# Binder design against a Gilvimarinus nucleoside deaminase

An arginine projects from a strand of this Gilvimarinus nucleoside deaminase, offering both a positive charge and a long stem to pack against. The site runs from that strand across the target's first helix, and the binder is a helical miniprotein of 93 residues. Every structure and every shift in binding described here comes from computation, not experiment.

Target sequence: MSDALTQTDRQLLQRCIALASDSARTGGGPFSAIVVKGGRVIAEACNSVTRDHDPTAHAEVAAIRKACQVLGDHQLTGCTLYASCEPCPMCLGAIYWARADKVIFAASREQASGAGFDDSLVYREVNIPGPERQIPFYHGALDESEAPFRQWLAYEARHTY

Starting binder: SPFSSDYSPTERAVAEKSAELFGEEPVQEILEEAIEQLGKAEASTILFNAQLAIDNEELTEETIEEMVEELPMSEEFKAMFKKVLEAYLEKNQ

Predicted structure:
């Protein structure tokens, strides 16, 4: 039938690559992301982890945050996210919470690993029981743990997401 | 290039292509006003979206109106930008 990538998709990936290259030239991480809705770019970002002192400021997370501010919404329904590089597990999670329609990326995680950006540890650790991880996760079982969910359910004006 | 040396390579490329499409003077005016209100990256995105619509044969009177109306810019800016895009349409029919 048709190619999975449109002319627009290729143009936006090329822009992602250009933005990521600009970031790298000025000491930022070599990653970018663009959120598109209705054929128009509504937000763009590059990796700003070191500049912003924020380990979560990957390009995808930053672009999602900007796009939600532009739309006045906590969801990116109707949006395509373009990334210069394959999203890591953190960004995959952020994308799912944002409910973007689709993600298209240019470089593979293997290419990023060759440049020193290796996320293989995170992939392995997701499947390891919490207490056994390098950063151990412990379940502190408390009777009070359900109270916030009861308060949430009692709030009739709550926005389900 | 008649455009500021402060632009990133990507911003400069967008500005130069826009100058080919719309003329140097209109593009300089659009950039000066949008940079003042929003910043260099956002100003560049405004022009890139117009280029994207043109490249995909989606620039029409209706899409010009939609694109311009959504901008977080003054009504004076919107009128000027709309006029630039409409001039492009007229020239390229």
């Amino acid at each position: 039938m048709s190619d999975a990538l449109t002319q627009t998709d290729r143009q936006l990936l090329q822009r992602c690559i250009a933005l990521a290259s600009d970031s790298a030239r000025t000491g930022g991480g070599p990653f970018s992301a663009i959120v598109v809705k209705g054929g128009r770019v509504i937000a763009e970002a590059c990796n700003s982890v070191t500049r912003d002192h924020d380990p979560t400021a990957h390009a995808e997370v930053a672009a999602i945050r900007k796009a939600c501010q532009v739309l006045g919404d906590h969801q990116l329904t109707g949006c395509t996210l373009y990334a210069s590089c394959e999203p890591c597990p953190m960004c995959l999670g952020a994308i799912y919470w944002a409910r973007a329609d689709k993600v298209i990326f240019a470089a593979s995680r293997e290419q990023a690993s060759g440049a020193g950006f290796d996320d293989s540890l995170v992939y392995r650790e997701v499947n390891i029981p919490g207490p056994e991880r390098q950063i151990p996760f412990y379940h502190g079982a408390l009777d009070e743990s359900e109270a916030p969910f009861r308060q949430w359910l009692a709030y009739e004006a709550r926005h389900t997401y | 290039s008649p455009f500021s040396s402060d632009y990133s390579p990507t911003e400069r490329a967008v500005a130069e292509k826009s100058a080919e499409l719309f003329g140097e003077e209109p593009v300089q005016e659009i950039l000066e006003e949008a940079i003042e209100q929003l910043g260099k990256a956002e100003a560049s995105t405004i022009l890139f979206n117009a280029q994207l619509a043109i490249d995909n044969e989606e620039l029409t009177e209706e899409t010009i109106e939609e694109m311009v109306e959504e901008l977080p810019m003054s009504e004076e800016f919107k009128a000027m930008f709309k006029k630039v895009l409409e001039a492009y349409l007229e020239k390229n029919q």

The binder's Ser8, Pro9 and Thr10 gather around target Asp22. Its third helix, carrying Phe48, Asn49 and Leu52, lies against the target's first helix and the strand bearing Arg40 and Val41. Each mutant is built on the current lead, initially the starting binder, and compared with it.

## The Asp22 end and the third helix

The binder with P9R and L52F is predicted to underperform the current lead by a wide margin. Binder Pro9 rests on target Asp22, whereas arginine lies against target Arg25, putting positive charges together. Binder Leu52 packs on target Gln11, and phenylalanine also reaches Thr8, Leu12 and Gly39. Meanwhile, binder Asp55 loses its hydrogen bonds to target Gln7 and Gln11, and binder Thr10 leaves target Ala18. Repulsion, crowding or both may be responsible.

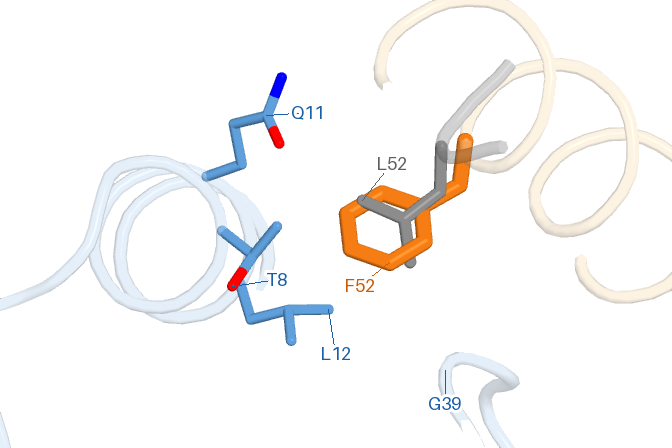
Binder change L52F, with the old side chain gray, the new one orange, and target Thr8, Gln11, Leu12 and Gly39 blue. Dashes in these pictures mark polar contacts in a single prediction; the description keeps to bonds found in a majority of the models.

Bearing S5E, the binder is expected to bind with roughly unchanged strength. Neither serine nor glutamate at this loop position keeps any lasting contact with the target, so the added charge seems to matter little. The lead stays as it is.

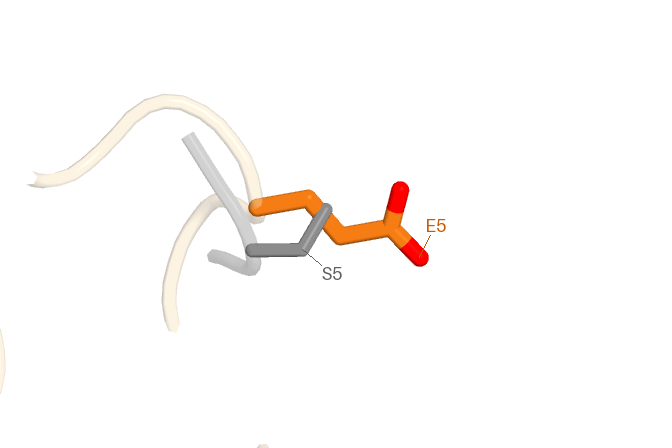
Binder change S5E, with no target residue near enough to draw.

Against the current lead, the P9Y and N49K mutant loses heavily on predicted affinity. Binder Asn49 packs on target Arg40 and Val41 and hydrogen-bonds to the Val41 backbone. Lysine would replace that short amide with a positive charge near Arg40, while tyrosine would crowd the spot where Pro9 meets target Asp22. The mutant cannot be placed reliably, so both explanations are tentative.

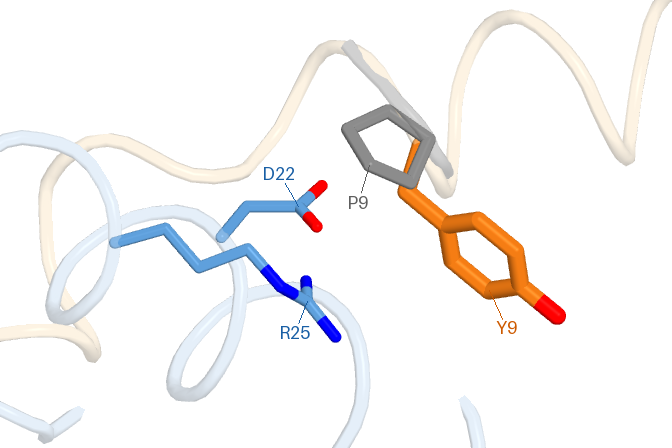
Binder change P9Y near target Asp22 and Arg25, with the mutant overlaid on the earlier design's pose.

If the binder takes on A41E, its computed engagement with the target is about the same. Binder Ala41 has no steady partner. Glutamate forms a salt bridge with target Lys66 but sits close to the negative target Glu44, and the attraction and repulsion may cancel. The change is not kept.

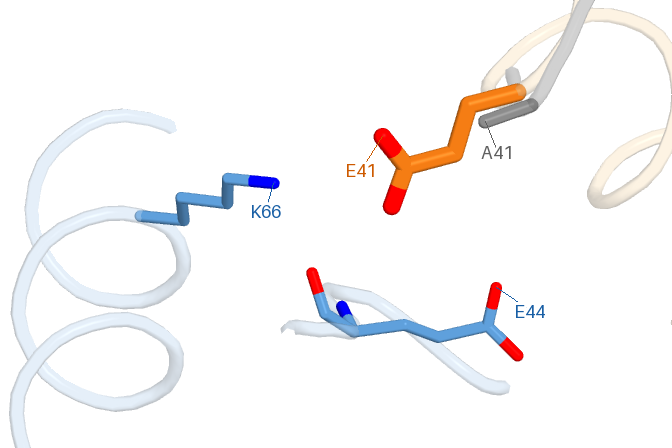
Binder change A41E beside target Glu44 and Lys66.

## The patch around Leu12 and Val41

The mutant with S8M and F48K falls far behind the current lead in predicted binding. Binder Phe48 covers target Leu12, Arg15 and Val41, and lysine would bring a positive charge onto this largely greasy patch, next to an arginine. Methionine also lacks the hydroxyl that binder Ser8 offers target Asp22. No trustworthy pose emerges, and either change could be responsible.

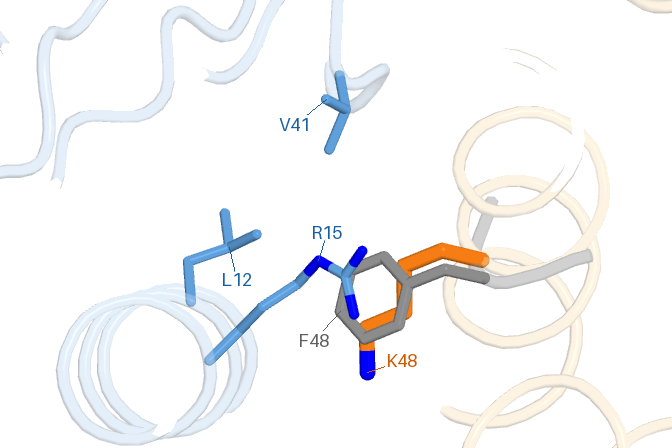
Binder change F48K with target Leu12, Arg15 and Val41.

Bearing L52Q alone, the binder is predicted to bind much less strongly. Binder Leu52 packs on target Gln11, while the glutamine mutant has no well-defined placement. Although Gln11 ends in a polar group, the surface here probably suits a nonpolar partner better than another amide.

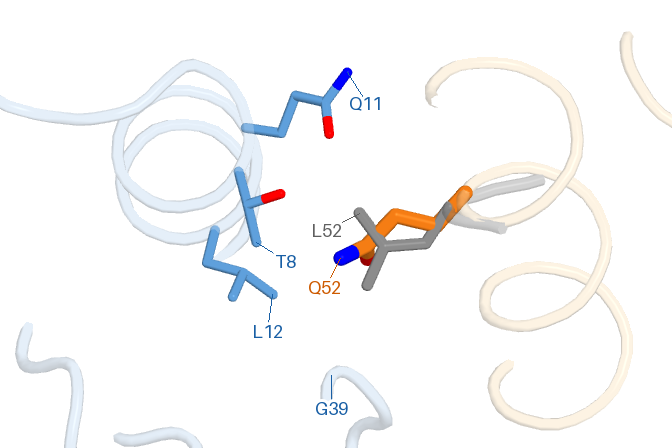
Binder change L52Q among target Thr8, Gln11, Leu12 and Gly39.

The S8N and L52Y mutant loses to the current lead by a large margin on modelled affinity. Asparagine changes the reach of the binder's hydrogen bond to target Asp22, and tyrosine puts a large ring where leucine meets target Gln11. The pose is too uncertain to show new contacts, though crowding at position 52 would fit the earlier phenylalanine result.

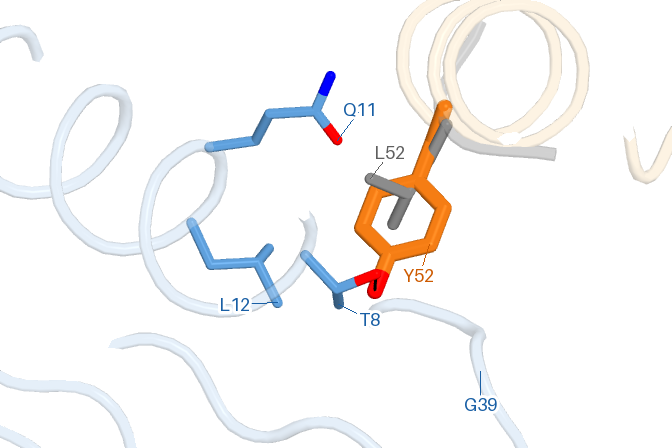
Binder change L52Y with target Thr8, Gln11, Leu12 and Gly39.

If the binder takes on F48E, E66W, M67Q and E70Q, its engagement is expected to be severely impaired. Glutamate could pair with target Arg15 but would cover Leu12 and Val41 poorly. The glutamines replace binder Met67, which packs on target Arg40, and binder Glu70, which forms a salt bridge with it. Binder Glu66 has no regular contact to lose. Without a dependable pose, these effects cannot be separated.

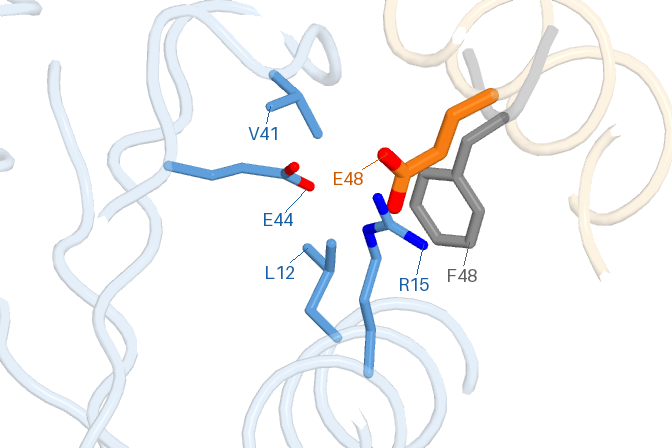
Binder change F48E near target Leu12, Arg15, Val41 and Glu44.

## Along the target's first helix

The binder with N56H is predicted to underperform the current lead. Binder Asn56 hydrogen-bonds to target Thr8. Histidine keeps that bond, adds one to Gln11 and packs on Gln7 and Thr8, but the backbone of binder Asp55 loses its bond to target Gln7. The ring may nudge the helix end out of position, at a cost the extra contacts do not repay.

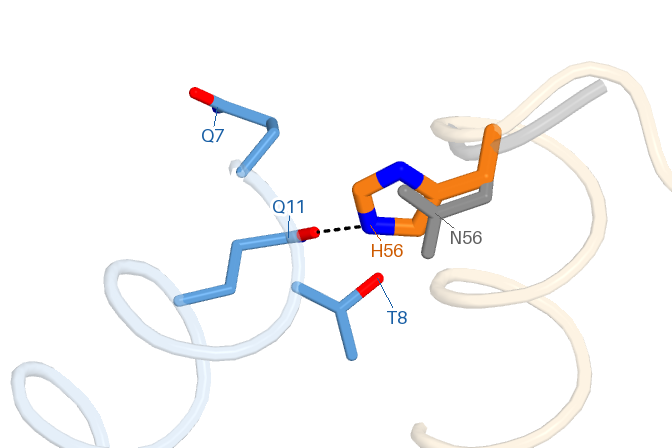
Binder change N56H beside target Gln7, Thr8 and Gln11.

Bearing P9F, T10F, F48H and N56D, the binder is computed to bind far less strongly. Binder Thr10 packs on target Ala18 and Leu19 and hydrogen-bonds to Asp22 and the Ala18 backbone. Phenylalanine lacks its hydroxyl, and a second ring replaces Pro9 next door. Histidine makes position 48 more polar, and aspartate adds charge near target Thr8. Any of these could contribute, and the mutant's placement is unresolved.

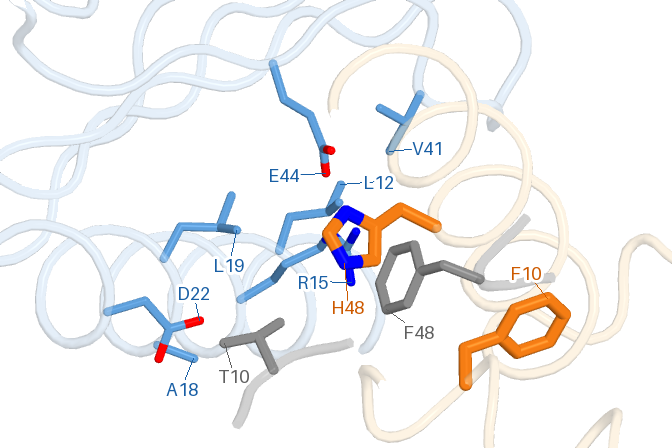
Binder changes T10F and F48H, overlaid on the earlier design's pose, with target Leu12, Arg15, Ala18, Leu19, Asp22, Val41 and Glu44.

Against the current lead, the S8Y mutant loses on predicted affinity. Binder Ser8 hydrogen-bonds to target Asp22, while tyrosine finds no stable contact, probably because its hydroxyl sits too far from the backbone. The backbone bond from binder Asp55 to target Gln7 also disappears.

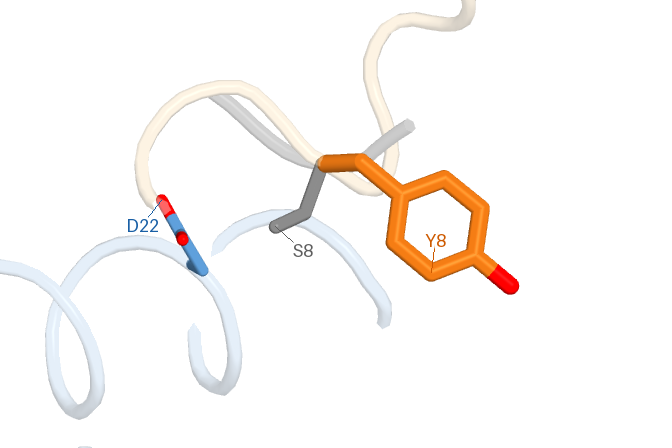
Binder change S8Y and target Asp22.

If the binder takes on F48L and N56K, its modelled engagement drops sharply. Leucine is nonpolar but offers target Leu12, Arg15 and Val41 less surface than phenylalanine. Lysine replaces the short amide that bonds to target Thr8 with a long, charged chain. The pose is unreliable, leaving each change's share unknown.

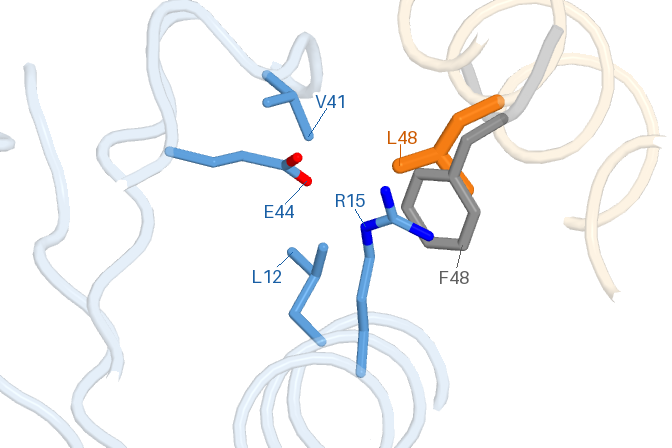
Binder change F48L near target Leu12, Arg15, Val41 and Glu44.

## The strand and its neighbours

The binder with S18T, F22L, A41E and E70D is predicted to outbind the current lead. Binder positions 18 and 22 have no steady target contact before or after. Glu41 only grazes target Lys66, and the shorter Asp70 gives up the salt bridge to target Arg40. Elsewhere, binder Leu52 gains packing on target Leu12, and binder Asn56 bonds to target Gln7. Contacts at the changed positions do not explain the gain, which may reflect a small shift in seating. All four changes enter the new lead.

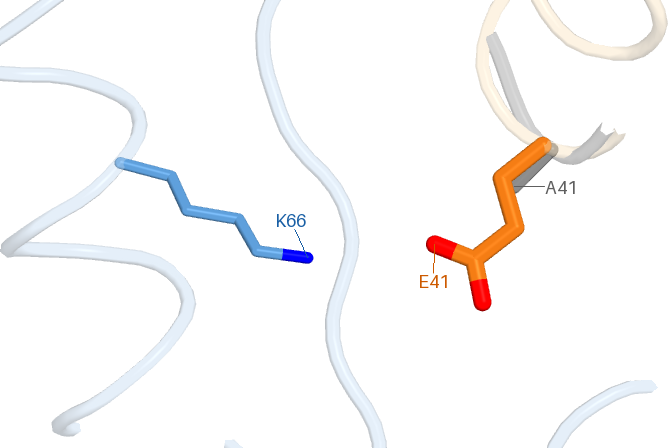
Binder change A41E and target Lys66.

Bearing T45I, the binder is expected to bind more strongly. Binder Thr45 packs on target Val41 and hydrogen-bonds to Glu44. Isoleucine gives up that bond and packs on both residues, while binder Pro9 regains contact with target Asp22. More nonpolar surface beside Val41 appears to be worth more than the hydrogen bond. This mutant becomes the lead.

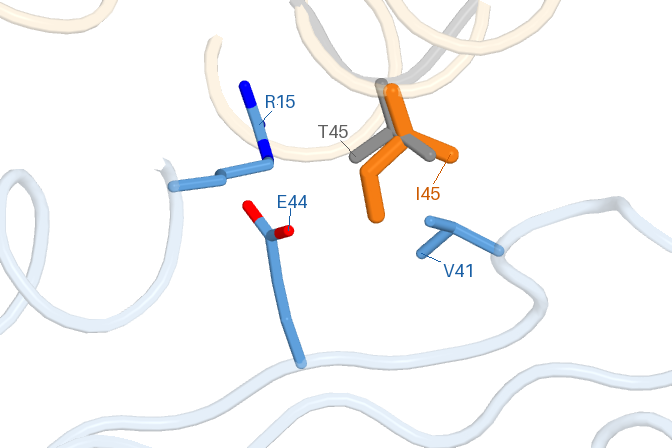
Binder change T45I with target Arg15, Val41 and Glu44.

Against the current lead, the L52Y and M67Q mutant loses badly on computed affinity. Like leucine, tyrosine packs on target Gln11 and Leu12, and it also packs on and hydrogen-bonds to Thr8. However, binder Asn56 loses its bonds to target Gln7 and Thr8, and binder Asp55 its bond to Gln11, suggesting that the ring displaces its neighbours. Binder Gln67 merely brushes target Arg40, where methionine packed, and may add to the loss.

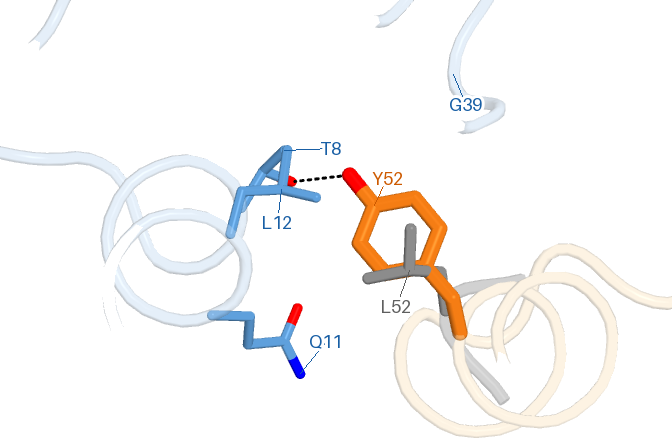
Binder change L52Y against target Thr8, Gln11, Leu12 and Gly39.

If the binder takes on S8H, P9K, E41N and N49D, its engagement is predicted to be greatly impaired. Histidine and lysine replace the small residues at target Asp22. Asparagine removes binder Glu41's attraction to target Lys66 along with its repulsion from Glu44. Aspartate, unlike Asn49, cannot donate a side-chain hydrogen bond to the target's Val41 backbone. No credible pose is available to tell these effects apart.

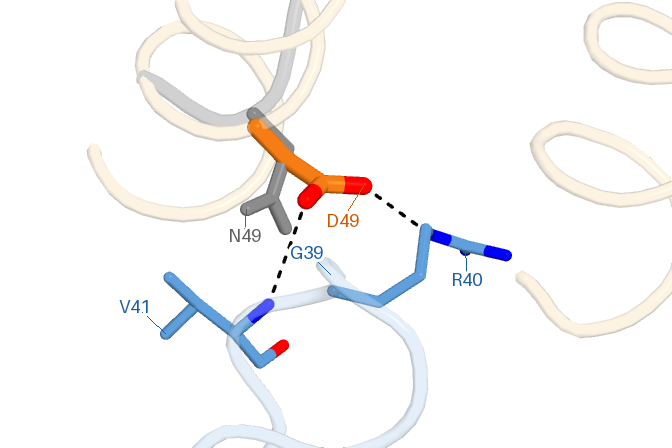
Binder change N49D beside target Gly39, Arg40 and Val41.

The binder with E41A and L59V outbinds the current lead in the prediction. Restoring alanine gives up the salt bridge to target Lys66 and ends the repulsion from Glu44, which it only skims. Binder position 59 has no steady contact as leucine or valine. Binder Phe48 now reaches target Gln11, and target Arg40 gains a salt bridge from binder Glu58 and packing from binder Leu71. Binder Asn56 loses bonds to target Gln7 and Gln11. Since A41E alone was about neutral earlier, a loop adjustment around Val59 may contribute, but neither change is isolated here. Both carry forward.

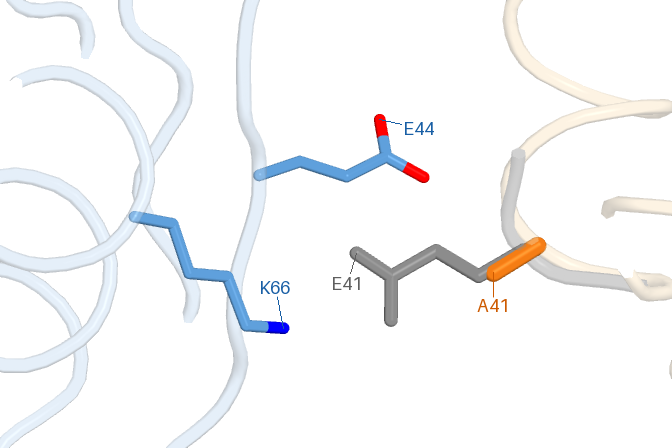
Binder change E41A near target Glu44 and Lys66.

Bearing F48L and L71I, the binder is predicted to bind less strongly. Leucine at position 48 keeps target Arg15 and Val41 but no longer reaches Gln11 or Leu12, and binder Ser44 loses its hydrogen bond to Arg15. Binder Ile71 packs on target Arg40 as leucine did. New packing by binder Thr10, Met67 and Pro72, on target Arg15, Arg40 and Lys37 respectively, does not compensate. The missing ring is the likelier cause, though the changes come together.

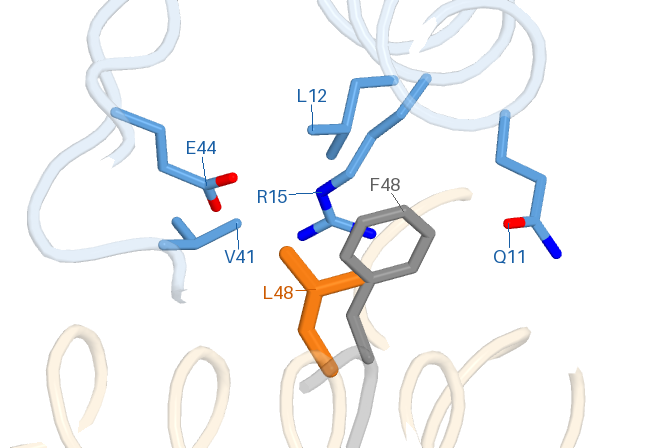
Binder change F48L with target Gln11, Leu12, Arg15, Val41 and Glu44.

## The whole interface

The best design is the lead reached with E41A and L59V. It differs from the start by S18T, F22L, T45I, L59V and E70D, has a confidently modelled interface, and is predicted to bind far better than the starting binder.

Final binder: SPFSSDYSPTERAVAEKTAELLGEEPVQEILEEAIEQLGKAEASIILFNAQLAIDNEEVTEETIEEMVEDLPMSEEFKAMFKKVLEAYLEKNQ

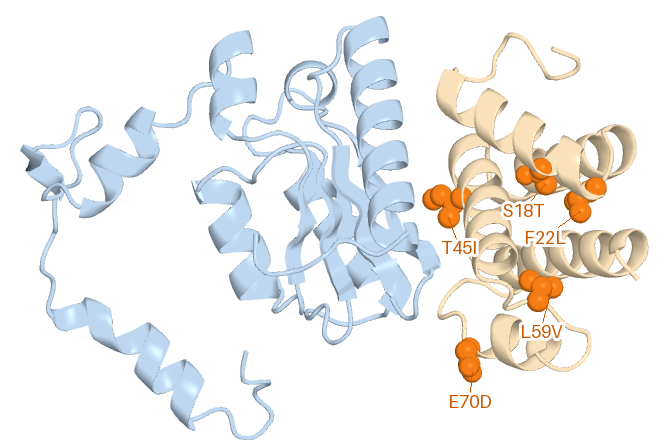
The final complex, with the target pale blue, the binder pale orange, and side chains that differ from the start as orange spheres.

## What the target wants

The predictions favor a nonpolar centre on the binder's third helix: isoleucine at 45 against target Val41, phenylalanine at 48 across target Gln11, Leu12, Arg15 and Val41, and leucine at 52 against target Gln11. Single changes support the choices at 45 and 52, while the case for Phe48 rests on combined mutants.

Around that centre they favor small hydrogen-bonding side chains. Binder Ser8 and Thr10, with Pro9 between them, meet target Asp22. Binder Ser44, Asn49, Asp55 and Asn56 bond to target Arg15, the Val41 backbone, Gln11 and Thr8 respectively. Target Arg40 takes a salt bridge from binder Glu58 and packing from binder Leu71, so the original Glu70 bridge appears dispensable. Binder Pro72 and Met73 add packing on target Ile42.

The predictions argue against rings or a polar amide at binder position 52, smaller or charged residues at 48, bulk at 8 to 10 or 56, and probably positive charge facing target Arg25 or Arg40. Glutamate at binder position 41 offers no clear benefit, and an added contact is unlikely to help if it costs neighbouring residues their hydrogen bonds.